Biochemist: The target is a bacterial acylphosphatase: MEMYQSHLIVSGRVQGVFYRASCQDVAVKYGLNGWVKNLSTGDVEVLVQGEKEQIEKLIEWCKKGPPNAKVSDVKIEWQEMSEEINGFSVR

The starting binder is a nanobody: QVQLVESGGGLVQAGDSLRLSCAASGRTVRFGSMGWFRQAPGKERERVASITASDGSTDYADSVKGRFTISRDNAKRTLYLQMNTLKPEDTAVYYCAALDLLSNDYWGQGTQVTVSS

Computed backbone of the complex, before any changes:
């Protein structure tokens, strides 16, 4: 079982639509660790760790977001694992 | 500080209706979005419904469409969830949630809804 890490920047109408709470729910469903937060730019930032296939499922969800979101872009950066994170938090 | 307080939960039979209420107490905060989430024992939390303050747009989980209605009373700063045709699978703790205009989130402590067959 190999652990991966991905860093996402989600752009569009993605704040004020429960994006972070919904992202957390999806990440927990897939057994993923990490965090999600709002950026001052209006974007949402995600750091996610776990099995590659499950991270890919979260990324696909991130491209759509919750129903009231309008996602215009998801910038994806696969990275070397940093320090292991327990759980998936909203920052 | 601001607290969200849910009420209206309880024990009902399948097919019954319940109306949940969520009121903000404490300091006045303008909310941009509000919603209901639920979590049953041993299951993941799921979004039930949401409403956007600016245009009143609503959204529902597929499992509750046509049975549940989210609404708000702007003057009273109160959020409602009308739950009709309740099923045992609707049994859960229901949480009210809101976002202010800076997207800070607020959560209630939850109200139990139990639907017996």
């Amino acid at each position: 079982m190999e652990m991966y890490q991905s860093h996402l920047i989600v752009s569009g109408r993605v704040q004020g639509v429960f994006y972070r709470a919904s992202c957390q729910d999806v990440a927990v469903k897939y057994g993923l660790n990490g965090w999600v937060k709002n950026l001052s730019t209006g974007d949402v930032e995600v750091l996610v760790q776990g099995e590659k296939e499950q991270i890919e499922k979260l990324i696909e969800w991130c491209k759509k977001g919750p129903p009231n979101a309008k996602v215009s872009d998801v910038k994806i950066e696969w990275q070397e694992m940093s320090e292991e994170i327990n759980g998936f938090s909203v920052r | 500080q601001v607290q969200l307080v849910e009420s209206g939960g309880g024990l009902v039979q399948a097919g019954d209706s319940l109306r949940l209420s969520c009121a903000a107490s404490g300091r006045t905060v303008r909310f941009g979005s509000m919603g209901w989430f639920r979590q049953a024992p041993g299951k993941e939390r799921e979004r039930v419904a949401s409403i956007t303050a600016s245009d009143g747009s609503t959204d529902y989980a597929d499992s509750v469409k046509g049975r549940f209605t989210i609404s708000r009373d702007n003057a009273k700063r109160t959020l409602y969830l009308q739950m009709n045709t309740l099923k045992p699978e609707d049994t859960a703790v229901y949480y009210c949630a809101a976002l202010d205009l800076l997207s800070n989130d607020y959560w209630g402590q939850g109200t139990q809804v139990t639907v017996s067959s």

How does it sit?

Structural biologist: Every structure and outcome here is a model's prediction, plausible but untested. Numbering is sequential along each chain. The binder's S33, F37, A97 and L99 gather around F18 in a target loop. Its framework contributes too: F37 and W107 meet target A21, E44 meets K29, and R45 hydrogen-bonds to Q24 and forms a salt bridge with D25. Binder R47 and D59 lie against target P67.

Biochemist: The first trial is L99->F, in CDR3, where leucine rests on target G16, V17 and F18. What happens?

Structural biologist: It is predicted to impair binding relative to the parent, meaning the best design so far. No reliable pose emerges, though the ring may be too bulky for this loop.

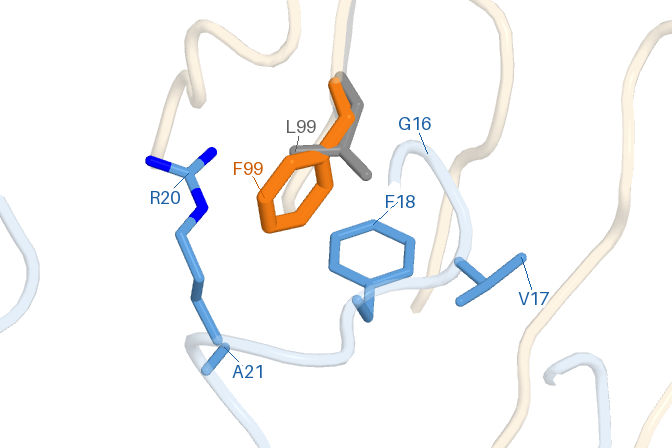
L99->F overlaid on the parent's pose near target G16, V17 and F18, with the old side chain gray, the new one orange and the target blue. Here and below, any dashes link polar atoms that lie close in one sampled model; the text counts only contacts that most of the models share.

Biochemist: What about S33->A/G35->R in CDR1? The serine hydrogen-bonds to the target's G16 backbone and contacts F18, which the glycine only grazes.

Structural biologist: The pair underperforms in silico and cannot be placed confidently. A lost hydroxyl or a crowding arginine could be responsible.

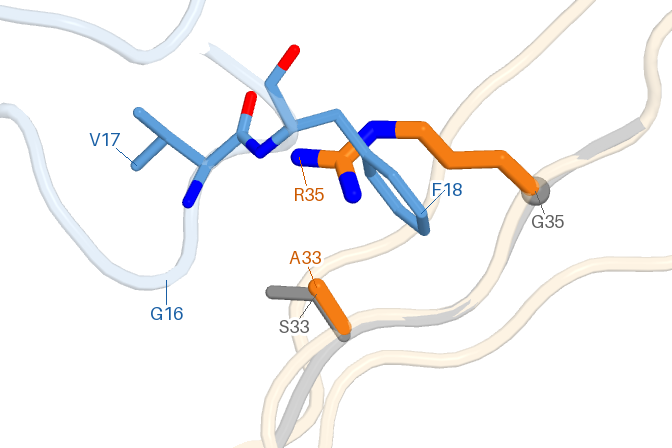
S33->A/G35->R overlaid on the parent's pose near target G16, V17 and F18.

Biochemist: And D105->E, lengthening a CDR3 acid that just brushes target R20 and V90?

Structural biologist: That is expected to reduce affinity. The pose is uncertain, so contacts offer no explanation.

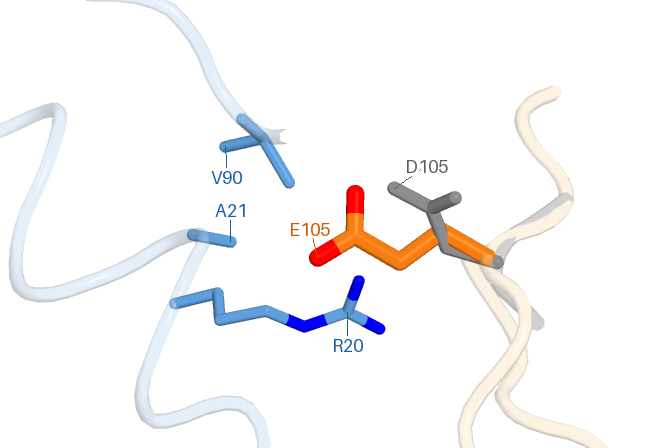
D105->E overlaid on the parent's pose near target R20, A21 and V90.

Biochemist: L99->G removes the side chain lying on target G16, V17 and F18. How does it fare?

Structural biologist: It underperforms in silico, again without a dependable pose. Glycine probably leaves that surface uncovered and loosens CDR3.

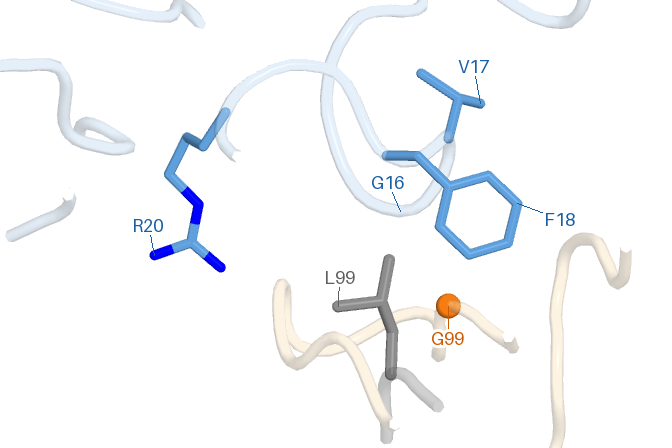
L99->G near target G16, V17 and F18.

Biochemist: Suppose D105->L makes the residue skirting target R20 and V90 hydrophobic?

Structural biologist: The swap is predicted to impair binding. With no trustworthy placement the cause is unclear, and the starting design remains the parent.

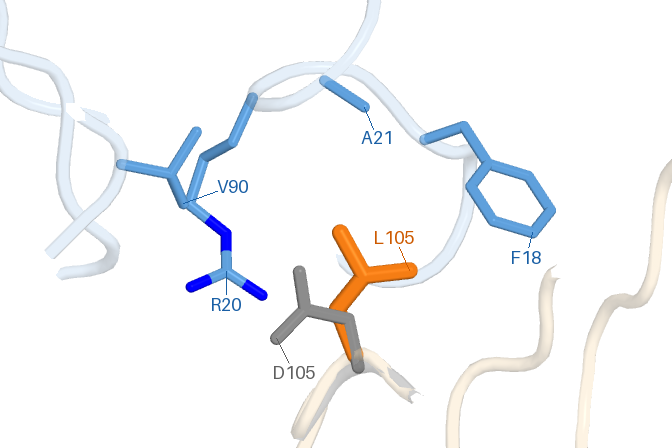
D105->L overlaid on the parent's pose near target F18, R20 and V90.

Biochemist: What does S33->I do, given the serine's hydrogen bond to target G16 and its contact with F18?

Structural biologist: It is predicted to improve binding and becomes the parent. Isoleucine gives up the hydrogen bond but stays against F18. A larger nonpolar surface beside that ring seems to be worth more than the hydroxyl.

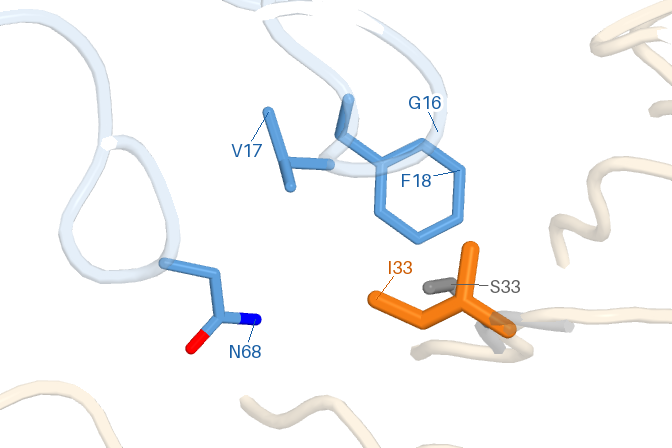
S33->I near target G16, V17 and F18.

Biochemist: On this parent, D105 only skims target V90. How does D105->L behave here?

Structural biologist: It is expected to reduce affinity. The leucine reaches target F18, which looks favorable, so its contacts do not account for the loss.

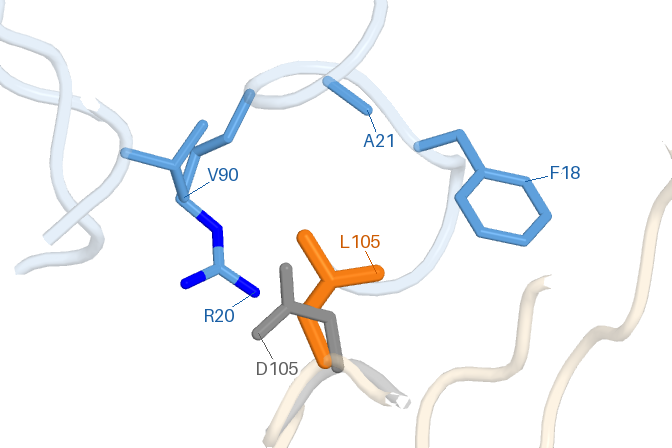
D105->L near target F18, R20 and V90.

Biochemist: In CDR3, S103 hydrogen-bonds to the target's G16 backbone, while its own backbone bonds to R20. What about S103->G?

Structural biologist: Glycine underperforms in silico. The R20 bond survives, but the G16 bond goes. That may matter because I33 has already surrendered its own bond to G16.

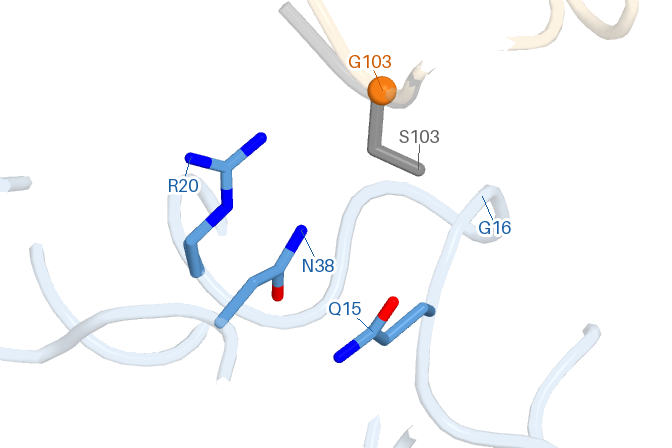
S103->G near target G16, R20 and N38.

Biochemist: And D105->E on the I33 parent, where the aspartate hardly meets target V90?

Structural biologist: It is predicted to impair binding severely, and no convincing pose is found. The longer acid fares poorly on both backgrounds, for reasons the structures leave open.

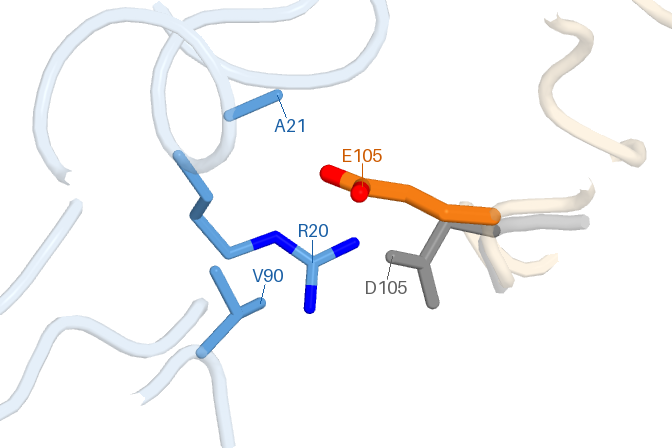
D105->E near target R20, A21 and V90.

Biochemist: L99->E puts a charge where leucine now contacts target G16 and F18. What follows?

Structural biologist: This is expected to enhance affinity, and it is carried forward. Glutamate still lies against both residues and adds hydrogen bonds to the backbone of target G16, V17 and F18. The loop probably offers backbone NH groups that cradle a carboxylate, which leucine, phenylalanine and glycine cannot exploit. Meanwhile, binder S103 switches its bond from target G16 to Q15, I33 reaches target N68, and S50 reaches F18.

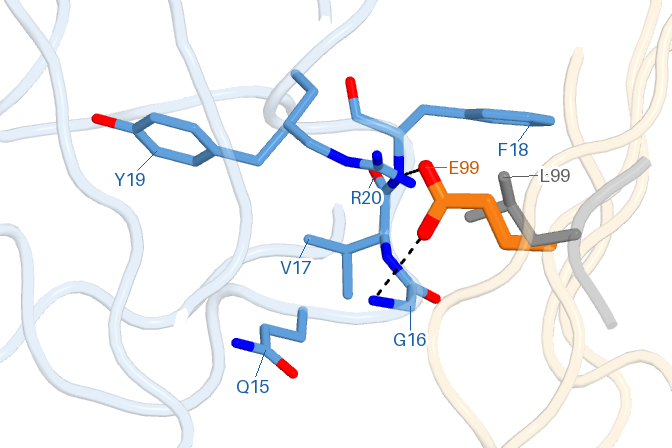
L99->E near target G16, V17, F18 and R20.

Biochemist: Now S103 hydrogen-bonds to target Q15 and N38, and through its backbone to R20. What does S103->G do in this setting?

Structural biologist: Predicted binding is essentially unchanged, so the parent stays. Only the R20 bond remains at this position, and I33 loses touch with target N68. The hydroxyl appears dispensable now, perhaps because E99 holds the G16 backbone.

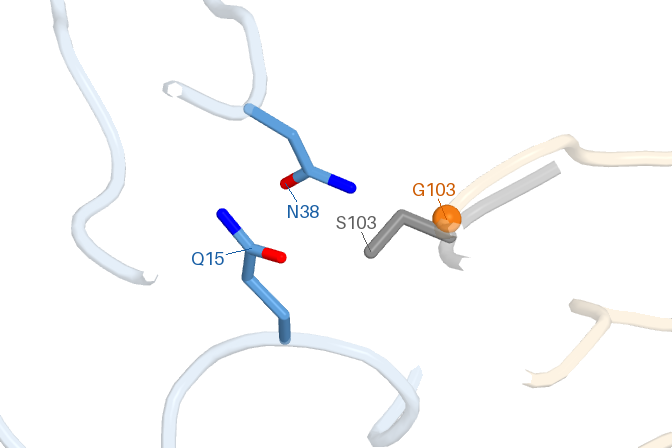
S103->G near target Q15 and N38.

Biochemist: In this parent, D105 forms a salt bridge with target R20. What happens with D105->L?

Structural biologist: It outperforms the parent in silico and replaces it. Leucine settles against target F18 and E99 takes over the R20 salt bridge, although I33 slips off N68. The same swap lost on both earlier backgrounds, so it plausibly pays only once another acid is available to pair with R20.

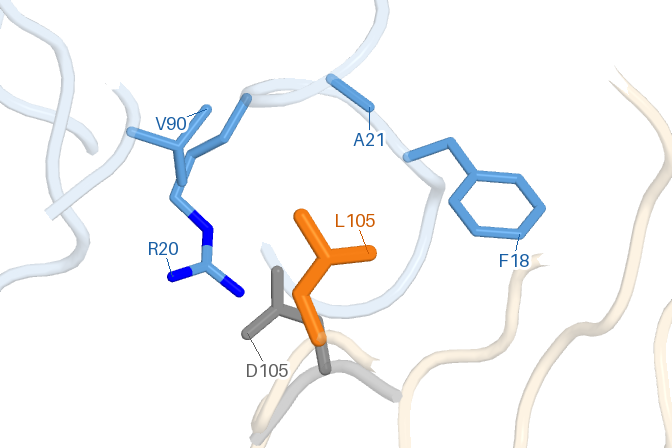
D105->L near target F18, R20 and V90.

Biochemist: Consider E99->I/S103->T. The glutamate bonds to the target's G16 and F18 backbone and pairs with R20, which the serine's backbone also holds.

Structural biologist: Together they are expected to reduce affinity sharply. Isoleucine covers G16 and F18 but makes neither the backbone bonds nor the salt bridge. Threonine keeps the R20 bond and adds one to target N38. Losing the carboxylate is the likelier cause, though neither swap appears alone.

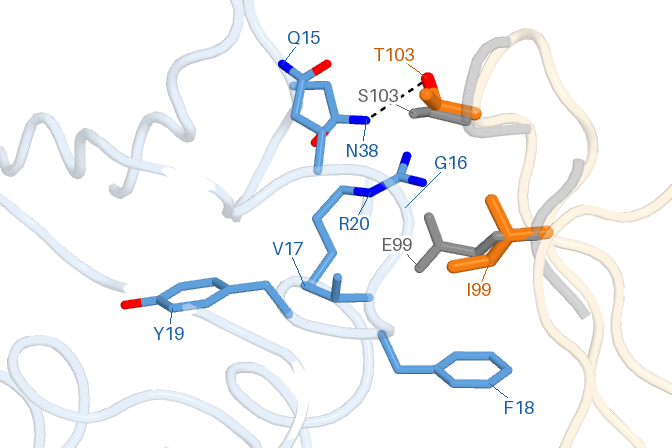
E99->I/S103->T near target G16, F18, R20 and N38.

Biochemist: A97->W enlarges a CDR3 residue that sits against target F18. How does that go?

Structural biologist: It underperforms badly in silico, with no credible pose. There is probably no room for an indole where a methyl already meets the ring.

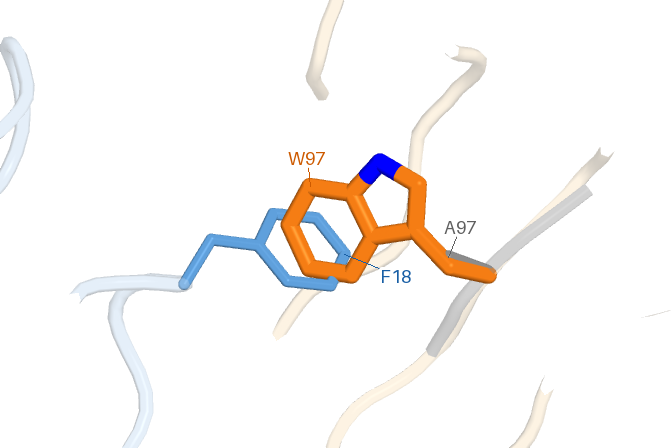
A97->W overlaid on the parent's pose near target F18.

Biochemist: What about L105->Y, replacing the leucine against target F18?

Structural biologist: That is predicted to impair binding greatly. Tyrosine contacts target V90 instead of F18. Binder F37 and W107 both lose target A21, and E99 no longer lies snugly on G16, suggesting that the larger ring pries the interface apart.

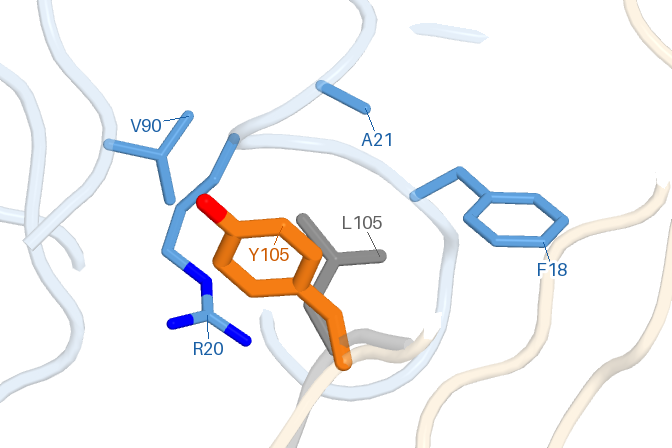
L105->Y near target F18, A21 and V90.

Biochemist: In CDR1, I33 now covers target V17 and F18, while M34 has only a glancing contact with F18. What does I33->Q/M34->K do?

Structural biologist: The pair is expected to reduce affinity substantially. Glutamine keeps those contacts and reaches target N68, binder T52 gains a hydrogen bond to N68, and lysine stays marginal. Contacts therefore do not explain it. Glutamine may suit the nonpolar patch poorly, or lysine may disturb the nanobody's core, where residue 34 usually points.

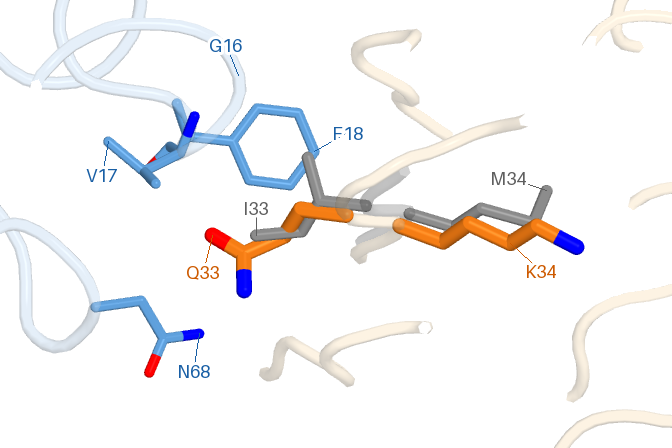
I33->Q/M34->K near target V17, F18 and N68.

Biochemist: And T52->L/S103->G? The CDR2 threonine scarcely reaches target N68, and the serine holds R20 through its backbone.

Structural biologist: The combination is predicted to improve binding and becomes the parent. Leucine lies against N68, glycine preserves the R20 bond, and binder L105 adds contact with target V90. Fuller coverage of N68 may help, as may a more flexible CDR3. Glycine alone was neutral on an earlier parent, but that does not settle the credit here.

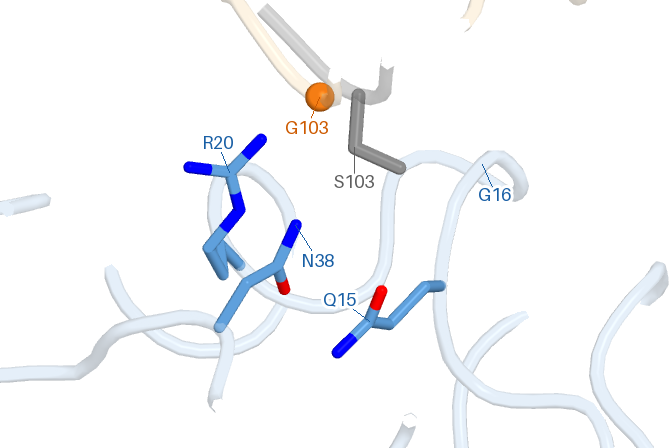
S103->G, one of the paired swaps, near target G16, R20 and N38.

Biochemist: What about S50->N/L52->I in CDR2? The serine contacts target F18 and hydrogen-bonds to N68, and the leucine rests on N68.

Structural biologist: This pair outperforms the parent in silico and is kept. Both new residues retain their predecessors' contacts, so the gain has no obvious source. The longer amide or the differently branched isoleucine might fit more closely.

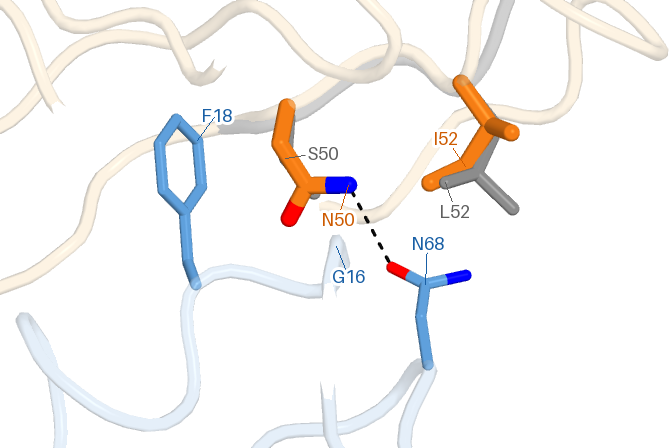
S50->N/L52->I near target F18 and N68.

Biochemist: Which design comes out best overall?

Structural biologist: The one carrying S33->I/S50->N/T52->I/L99->E/S103->G/D105->L. It far outperforms the start in silico, with a confidently predicted interface.

Its sequence is: QVQLVESGGGLVQAGDSLRLSCAASGRTVRFGIMGWFRQAPGKERERVANIIASDGSTDYADSVKGRFTISRDNAKRTLYLQMNTLKPEDTAVYYCAAEDLLGNLYWGQGTQVTVSS

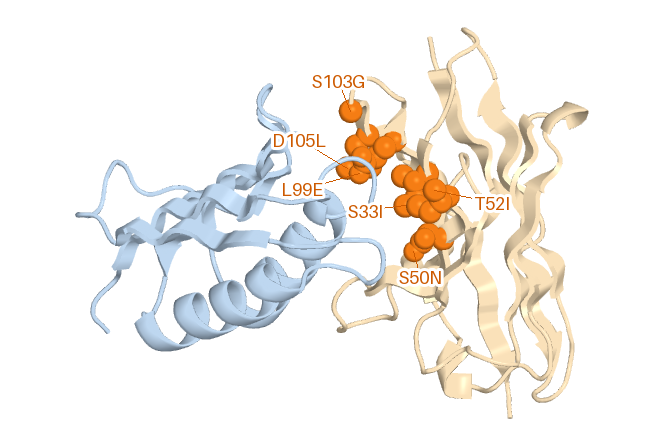
The whole final complex, with the target pale blue, the binder pale orange and the side chains that differ from the start as orange spheres.

Biochemist: So what does this target want from a binder?

Structural biologist: The predictions favor a glutamate at binder position 99, bonding to the backbone of the target's G16 to F18 loop and pairing with R20. Around target F18 they favor closely fitted nonpolar side chains: isoleucine at 33, alanine at 97 and leucine at 105, that leucine only once E99 is present. In the same setting, position 103 can be glycine, since its backbone makes the bond to R20.

Beside target N68, they favor a hydrogen-bonding side chain at 50 and a branched hydrophobic one at 52, though those swaps only appear in pairs. The framework contacts, F37 and W107 on target A21, R45 on Q24 and D25, E44 on K29, and R47 on P67, are present in both the starting and final designs but are never varied.

The predictions disfavor large aromatics at 97, 99 or 105, glycine at 99 and glutamate at 105. They also argue for judging each swap on its current background, since the same side chain can lose on one parent and win on another.